Mutating a nanobody against a PadR domain protein

The target is the transcription regulator PadR N-terminal domain-containing protein from the Terrabacteria group.

Target sequence: MVDREFFLGFIRIHILYHAQNEPIFGAEIARELGRHCYTITAGTLYPLLHRLQAEGYLESFPRVEQGKQRKYYRTTLKGSEMLNECRKQIRELVDEVLG

Starting nanobody, numbered sequentially along the chain: QVQLVESGGGLVQAGDSLRLSCAASGLTDSILEMGWFRQAPGREREFVASILWRTGTTYGTDSVKGRFAISRDNAKNTMYLQMNSLKPEDTAVYYCAARALVTEDKRAIYWGQGTQVTVSS

Structure prediction before any mutation:
Amino acid sequence: MVDREFFLGFIRIHILYHAQNEPIFGAEIARELGRHCYTITAGTLYPLLHRLQAEGYLESFPRVEQGKQRKYYRTTLKGSEMLNECRKQIRELVDEVLG
Amino acid sequence: QVQLVESGGGLVQAGDSLRLSCAASGLTDSILEMGWFRQAPGREREFVASILWRTGTTYGTDSVKGRFAISRDNAKNTMYLQMNSLKPEDTAVYYCAARALVTEDKRAIYWGQGTQVTVSS
């Protein structure tokens, strides 16, 4: 099992990527992460989303869908720039570690 | 569609101030956020500052904290960047960017053409 600190770093990058073009809500984020073998609980996911929002990488807004109000997240300009910085580091890690 | 036009760039001395403007036109009701990026020669474009359009919440990169202030005038659909205590390392082309809805579910980032800021020592 990947240690929590490594795990959360990968999850932050995944969240920024998936929320970049289209808004996404919490259960949908959890499903998408699970498709990439990141099993995450609500108790871990929502504090992480809150931190990303506080850092200015995500914004949230309510949207009504089929009679439900859901909190959606999307990546800000600052978040997209951070994701681009992360892409550079991912490329370097791939070259060095997988080599 | 959103069109962005930057202005206010120029050549200044270290320690001087400049105020950049970015005027937005077109489908401006769709704008979610506006911001400034900069690109120095031989470097990748970097984030400088942004403002969430509805709330006025601002963000800025650490290297400009306390020196640059971003603001908006909703009536004119214009964003400003007040740049104080300019340093030679602030020399770059400054680009205005707007994040806007294309549809309810999709968004795009629109870019201006850029305005040159040159800070000599």
């Amino acid at each position: 099992m990947v240690d929590r600190e490594f795990f959360l770093g990968f999850i932050r990058i995944h969240i920024l990527y998936h929320a970049q073009n289209e808004p996404i809500f919490g259960a949908e984020i959890a499903r998408e992460l699970g498709r990439h073998c990141y099993t995450i609980t609500a108790g871990t996911l929502y504090p992480l989303l809150h931190r990303l929002q506080a850092e200015g990488y995500l914004e949230s807004f309510p949207r009504v869908e089929q009679g439900k109000q859901r909190k959606y997240y999307r990546t800000t300009l600052k978040g997209s720039e951070m994701l681009n910085e992360c892409r550079k580091q991912i490329r370097e890690l791939v070259d060095e570690v997988l080599g | 569609q959103v069109q962005l036009v930057e202005s206010g760039g120029g050549l200044v001395q270290a320690g001087d101030s400049l105020r950049l403007s970015c005027a937005a036109s077109g489908l401006t009701d769709s704008i979610l956020e506006m911001g400034w990026f900069r690109q120095a020669p031989g470097r990748e474009r970097e984030f400088v500052a942004s403002i969430l359009w509805r709330t006025g919440t601002t963000y800025g990169t650490d290297s400009v904290k306390g020196r640059f202030a971003i603001s908006r005038d909703n009536a004119k659909n214009t964003m400003y960047l007040q740049m104080n205590s300019l340093k030679p390392e602030d020399t770059a082309v400054y680009y205005c960017a707007a994040r806007a809805l294309v549809t309810e579910d999709k968004r795009a980032i629109y870019w201006g053409q850029g305005t040159q800021v040159t800070v000599s020592s």

All structures and binding outcomes here are computed predictions, and experiments might show otherwise.

1. The starting nanobody is the first parent, and it has no reliable placement on the target, so its CDR3 residue Leu101 has no assignable contacts. Is Leu101→Gln at least as good? Yes, it is predicted to surpass the start and becomes the new parent. The binder now settles into a pose, with Gln101 just grazing target Arg74. A polar amide may suit that charged neighbour, but so light a contact hardly explains the gain.

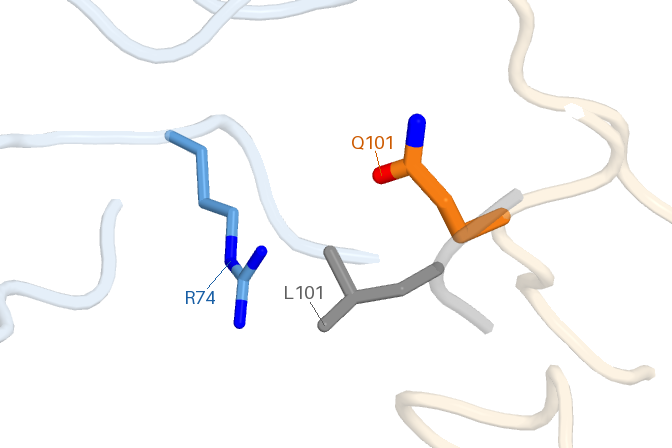
Leu101→Gln beside target Arg74, with the old side chain in gray, the new one in orange and target residues in blue. In every panel, a dashed line is a polar contact in that particular model; the discussion ignores those that don't recur across predictions.

2. In the parent, CDR1 residue Leu32 rests against target Arg74, while Lys106 in CDR3 has no lasting contact. Does Leu32→Ile/Lys106→Tyr help or harm binding? It harms predicted binding, so the parent stays. The variant cannot be placed reliably, which leaves no new contacts to inspect, and this round alone cannot say which mutation is responsible.

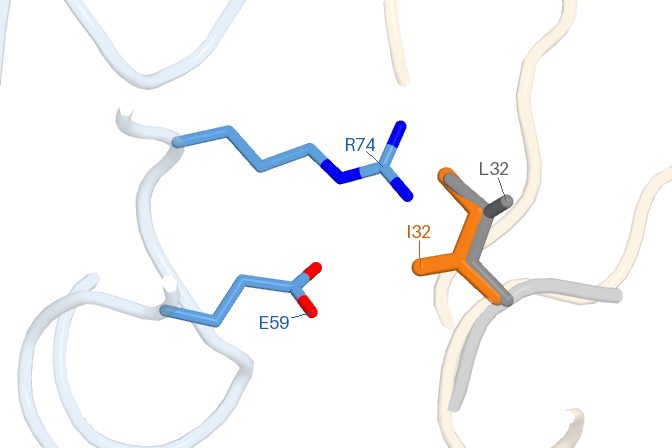
Leu32→Ile near target Glu59 and Arg74, with the variant laid onto the parent's pose.

3. Leu32→Ile alone changes the binder side chain lying against target Arg74. Keep, cut or indifferent? Cut; modelled binding worsens. The pose again becomes uncertain, so this mutation does harm even without Lys106→Tyr. Isoleucine is the same size as leucine but branches closer to the backbone, which may disturb the shape of CDR1.

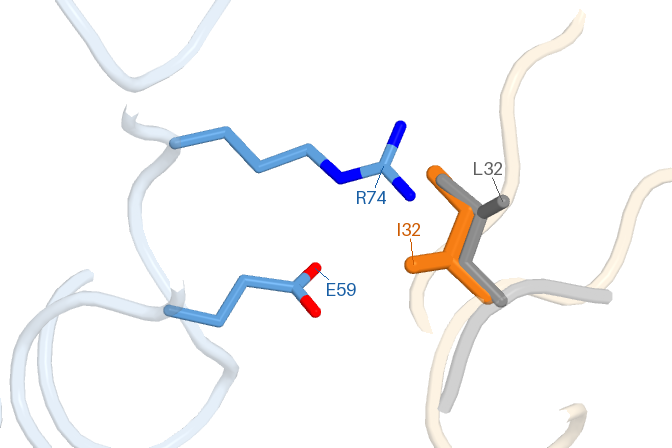
Leu32→Ile alone, overlaid on the parent's pose beside target Glu59 and Arg74.

4. Glu33 in CDR1 sits against target Thr76 and Leu77 and hydrogen-bonds to the Leu77 backbone. Does Glu33→Tyr strengthen, weaken or preserve binding? It weakens it greatly, by this prediction, and is dropped. No dependable pose remains. A carboxylate is well suited to accepting a backbone hydrogen bond, and a bulky phenol ring probably cannot reproduce that geometry in the same space.

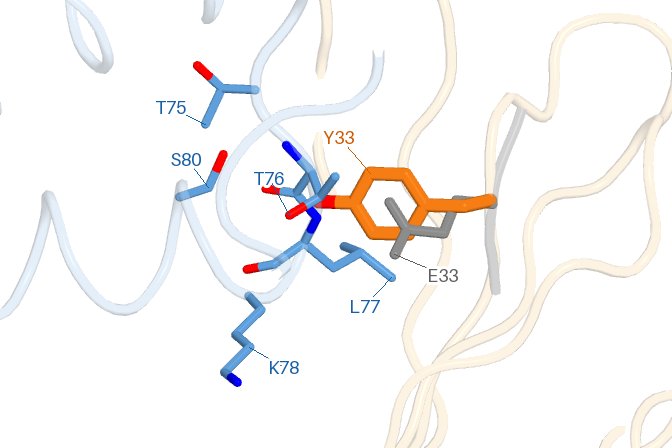
Glu33→Tyr laid onto the parent's pose, with target Thr75, Thr76, Leu77, Lys78 and Ser80.

5. Tyr59 in CDR2 lies against target Gly56. Before Tyr59→Phe goes on the order sheet, does it hurt binding? No, it is predicted to be essentially neutral, and the parent is retained. Phe59 covers the same glycine. With no side chain, glycine lets a flat ring approach the backbone closely, and the binder's hydroxyl appears to add little.

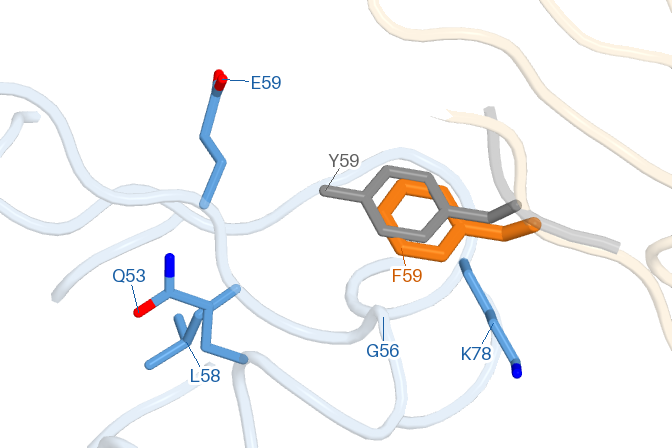
Tyr59→Phe among target Gln53, Gly56, Leu58, Glu59 and Lys78.

6. Met34 in CDR1 only brushes target Leu77, and Glu104 in CDR3 has no consistent partner. Does Met34→Ser/Glu104→Thr at least match the parent? No, its predicted binding falls short. The binder loses its defined placement. Methionine at this position usually points into a nanobody's core, so serine might loosen the support under CDR1, but the two mutations are not separated.

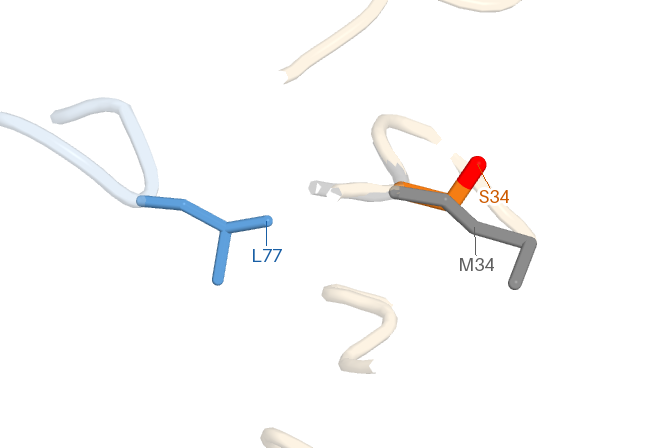
Met34→Ser shown with target Leu77.

7. Gly35, at the end of CDR1, makes glancing contact with target Leu77. Put plainly, does Gly35→Ser help or harm? It does large harm to computed binding and is discarded. The variant finds no convincing pose. The likely reason is space: glycine may leave a hollow for the target's leucine that even a small side chain obstructs.

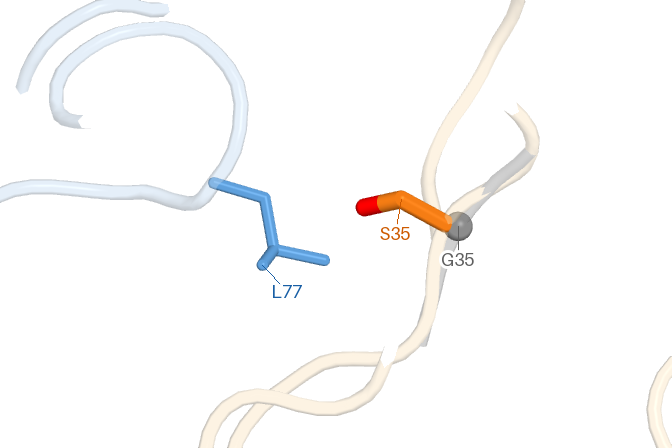
Gly35→Ser superimposed on the parent's pose next to target Leu77.

8. Arg99 in CDR3 forms a salt bridge with target Glu59, hydrogen-bonds to the backbone of target Thr75 and leans on target Thr76 and Leu77, though it lies near the like charge of target Arg74. What is the call on Arg99→Trp? Cut; predicted binding worsens. No pose is trustworthy enough to give new contacts. The rigid indole may fit poorly where a flexible arginine lay, and the lost polar contacts may also contribute.

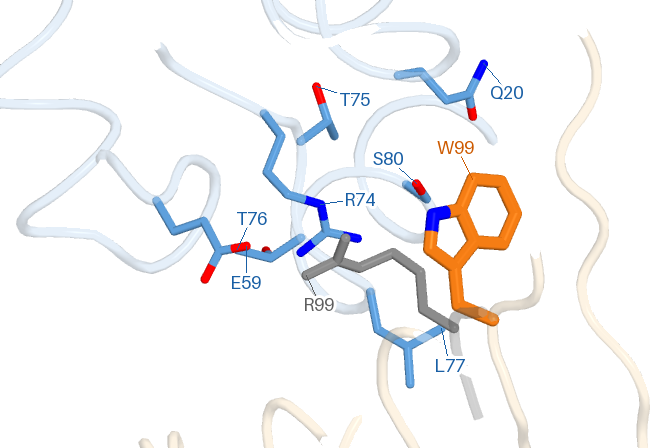
Arg99→Trp with target residues including Glu59, Arg74, Thr75, Thr76 and Leu77.

9. Ala97, at the base of CDR3, touches target Leu77. Is Ala97→Val expected to strengthen, weaken or preserve binding? It preserves it, by this estimate, and the parent stands. Val97 still meets the leucine, but binder Arg99 loses its hydrogen bond to target Thr75, and binder Ile109 loses contact with target Leu77. The extra bulk seems to be accommodated by shifting neighbouring contacts.

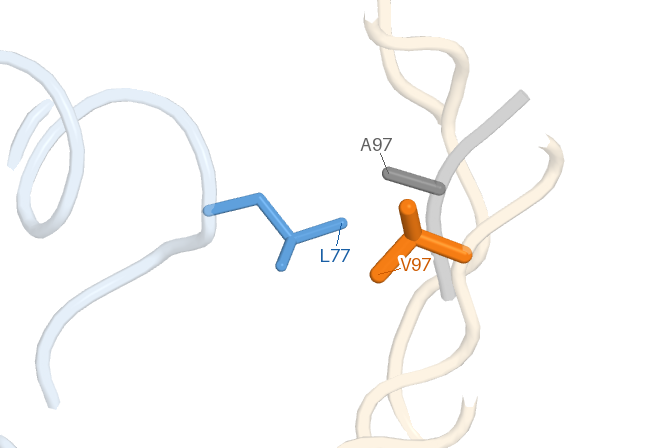
Ala97→Val beside target Leu77.

10. In CDR2, Ser50 skims target Leu77 and Tyr59 covers target Gly56. Would ordering Ser50→Ala/Tyr59→Met cost any binding? Yes, predicted binding suffers, and the pair is set aside. The variant's position on the target is uncertain. Since phenylalanine is tolerated at binder position 59, losing the ring is a plausible cause, although removing the Ser50 hydroxyl could matter as much.

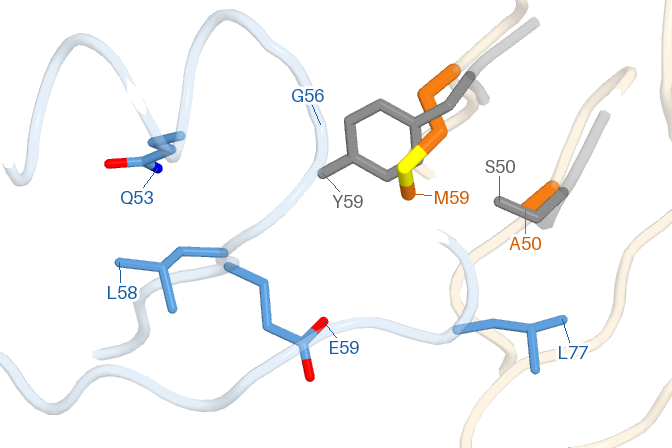
Ser50→Ala/Tyr59→Met with target Gln53, Gly56, Leu58, Glu59 and Leu77.

11. Binder Glu33 contacts target Thr76 and Leu77 and bonds to the latter's backbone, while Ile109 in CDR3 presses on the same leucine. Does Glu33→Tyr/Ile109→Val clear the bar set by the parent? No, it is predicted to fall far short. No settled pose emerges. Glu33→Tyr is similarly damaging alone in round 4, so it probably accounts for the loss, and little can be learned here about the valine.

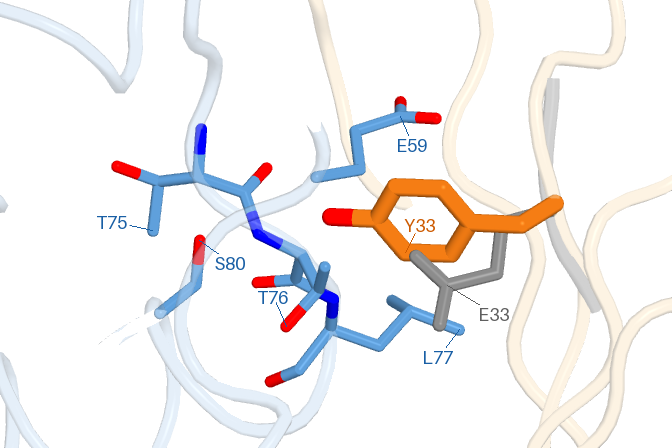
Glu33→Tyr from the double mutant, laid onto the parent's pose near target Glu59, Thr75, Thr76, Leu77 and Ser80.

12. Leu32 in CDR1 lies along target Arg74, and Leu52 in CDR2 along target Glu59. Does Leu32→Ile/Leu52→His help or harm? It harms modelled binding and is not carried forward. As with the other Ile32 variants, the binder has no clear placement. That mutation is harmful by itself, so the result is no verdict on His52.

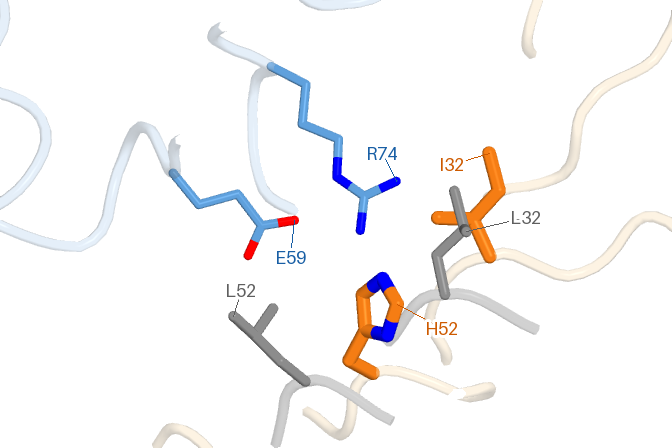
Leu32→Ile/Leu52→His beside target Glu59 and Arg74.

13. Leu32→Tyr puts an aromatic ring where the binder's leucine meets target Arg74. Keep, cut or indifferent? Indifferent; predicted binding is flat, and the parent is unchanged. Tyr32 maintains the contact. Binder Arg99 gives up its salt bridge with target Glu59, escapes the like charge of target Arg74 and gains a hydrogen bond to the backbone of target Gln20, changes that may offset one another. Position 32 seems to tolerate size better than branching near the backbone.

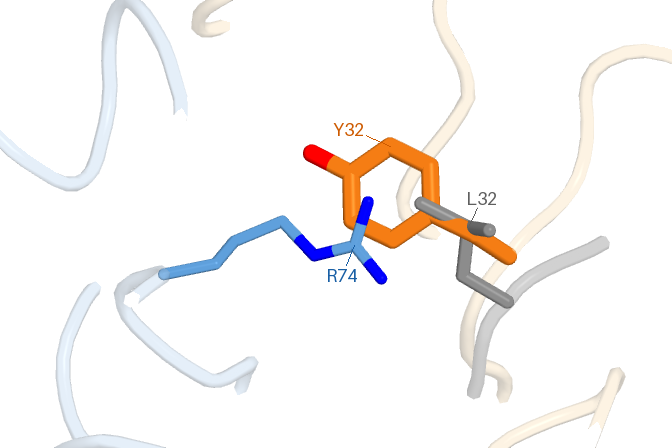
Leu32→Tyr next to target Arg74.

14. Glu33→Trp replaces the CDR1 carboxylate that nestles against target Thr76 and Leu77 and bonds to the backbone there. What is the best estimate: stronger, weaker or preserved binding? Far weaker, the prediction says, so Glu33 stays. The variant cannot be positioned with confidence. Both aromatic replacements fare badly, which suggests crowding, loss of the hydrogen bond, or both.

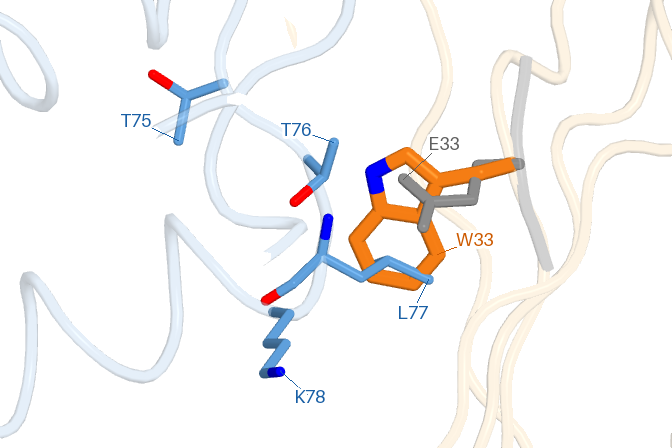
Glu33→Trp overlaid on the parent's pose, with target Thr75, Thr76, Leu77 and Lys78.

15. Arg107 in CDR3 rests on target Asn21 and Glu22, hydrogen-bonds to the Asn21 backbone and sits close to target Arg74. Before Arg107→Gln is ordered, does it hurt binding? No, it is predicted to help greatly, and this variant becomes the parent. Gln107 trades the old contacts for a hydrogen bond to the backbone of target Thr75. A neutral amide probably relieves repulsion from target Arg74 while still offering a partner to the backbone.

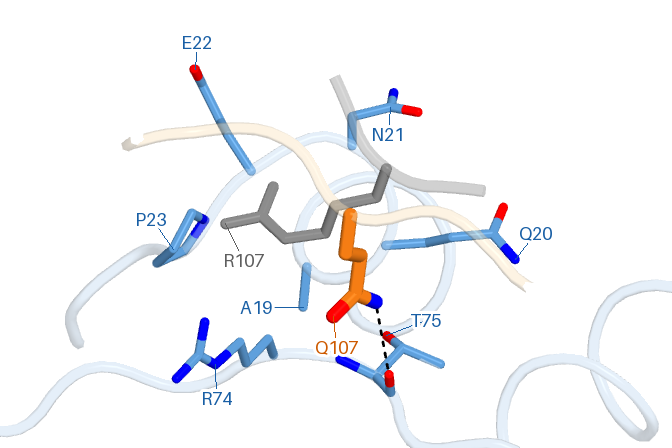
Arg107→Gln among target residues including Gln20, Asn21, Glu22, Arg74 and Thr75.

16. In the new parent, which carries Gln101 and Gln107, Ile109 still contacts target Leu77. Is Ile109→Val at least as good? Yes, it matches the parent in predicted binding, though it does not replace it. Val109 reaches the same leucine, so a slightly shorter hydrophobic side chain seems sufficient. This also supports blaming Glu33→Tyr in round 11.

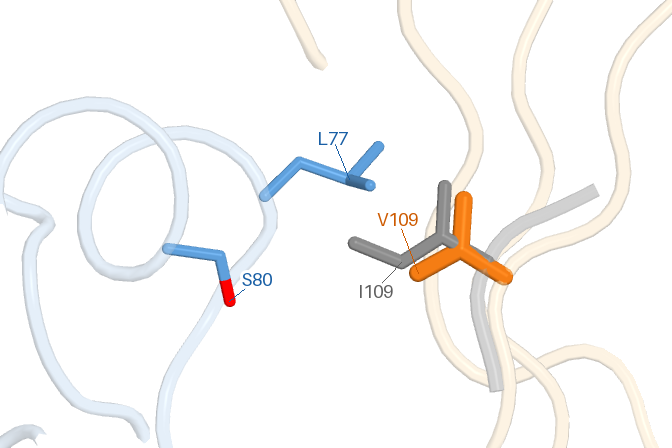
Ile109→Val near target Leu77 and Ser80.

17. Asp29 in CDR1 has no persistent target contact, and Gln101 in CDR3 only grazes target Arg74. Does Asp29→Ser/Gln101→Leu, which restores the starting leucine, help or harm? It helps predicted binding, and both mutations pass into the parent. Ser29 also lacks a steady partner, and Leu101 touches the arginine just as lightly. Elsewhere, binder Asp105 gains contact with target Pro23, and binder Arg99 is no longer close to target Arg74. The loops may have adjusted, but neither mutation can take the credit alone. Round 1 favors glutamine in a different background, so leucine is not necessarily the better residue.

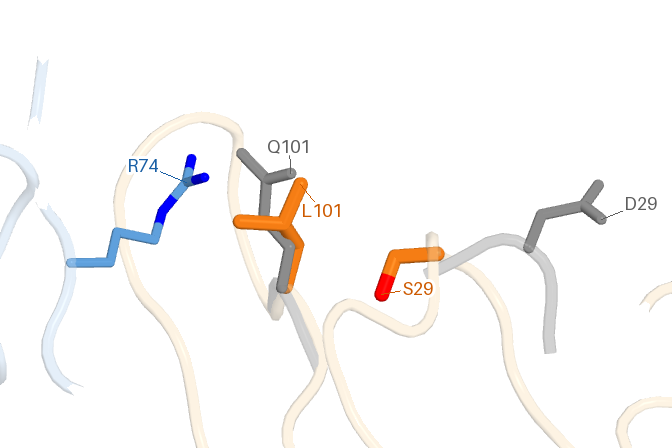
Asp29→Ser/Gln101→Leu shown with target Arg74.

18. Binder Arg99 now has a salt bridge to target Glu59, a backbone hydrogen bond to target Thr75 and contacts from there to target Leu77, while binder Leu101 brushes target Arg74. What is the call on Arg99→Ser/Leu101→Met? Indifferent; computed binding is flat, and the parent remains. Ser99 only skims target Arg74 and Leu77, and Met101 takes over from binder Asp105 against target Pro23. Binder Glu33 gains a salt bridge with target Arg74, and framework Phe47 meets target Glu81. These gains may compensate for the arginine's lost contacts.

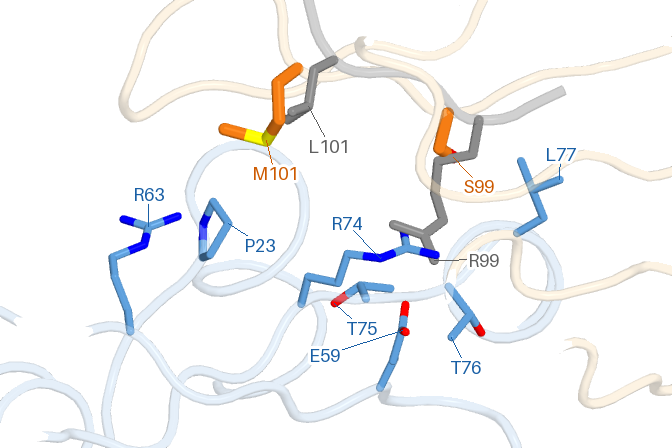
Arg99→Ser/Leu101→Met with target residues including Pro23, Glu59, Arg74, Thr75 and Leu77.

19. Arg54 in CDR2 makes faint contact with target Ser60, Phe61 and Pro62. Does Arg54→Gly strengthen, weaken or preserve binding? It preserves it, by this prediction, and is not adopted. Gly54 has no stable contact, and binder Arg99 again lies near the positive charge of target Arg74. Removing a whole side chain with so little effect suggests that Arg54 is peripheral.

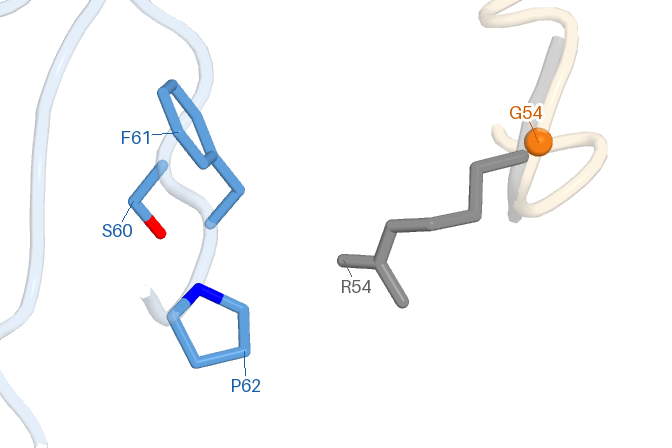
Arg54→Gly beside target Ser60, Phe61 and Pro62.

The best design overall comes from round 17. Because position 101 returns to leucine, it differs from the start only by Asp29→Ser/Arg107→Gln, yet it is predicted to bind far better, with a confidently modelled interface.

Final nanobody: QVQLVESGGGLVQAGDSLRLSCAASGLTSSILEMGWFRQAPGREREFVASILWRTGTTYGTDSVKGRFAISRDNAKNTMYLQMNSLKPEDTAVYYCAARALVTEDKQAIYWGQGTQVTVSS

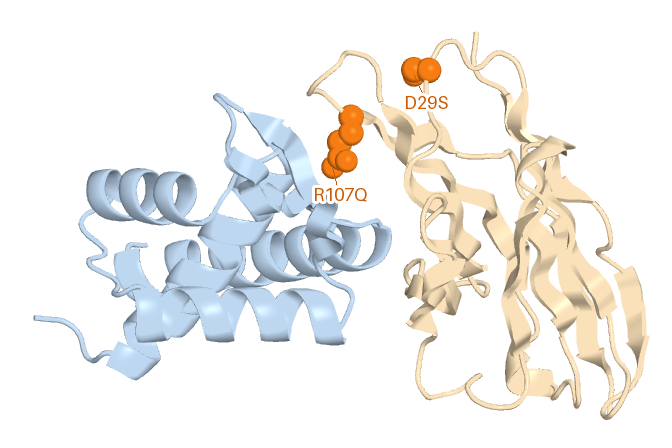
The final complex, with the target in pale blue, the binder in pale orange and the side chains changed by Asp29→Ser/Arg107→Gln as orange spheres.

The predictions favor a binder that surrounds target Leu77 and hydrogen-bonds to the nearby backbone. Binder Phe37, Ala97 and Ile109 give that leucine a hydrophobic setting, with valine tolerated at 97 or 109. Binder Glu33 bonds to its backbone, while neutral Gln107 bonds to the backbones of target Gln20 and Thr75 and is strongly preferred to arginine. Binder Arg99 engages target Glu59 and Thr75, although serine can stand in when paired with Met101.

Around this centre, binder Tyr59 covers target Glu55 and Gly56, and phenylalanine serves about as well. Binder Phe47 and Leu52 rest against target Lys78 and Glu59, respectively, and binder Glu44 and Asp105 form salt bridges with target Lys88 and Arg63, though none of these binder residues is mutated alone. The predictions argue most strongly against large aromatics at binder position 33 and serine in place of Gly35. They also disfavor isoleucine at 32 and tryptophan at 99.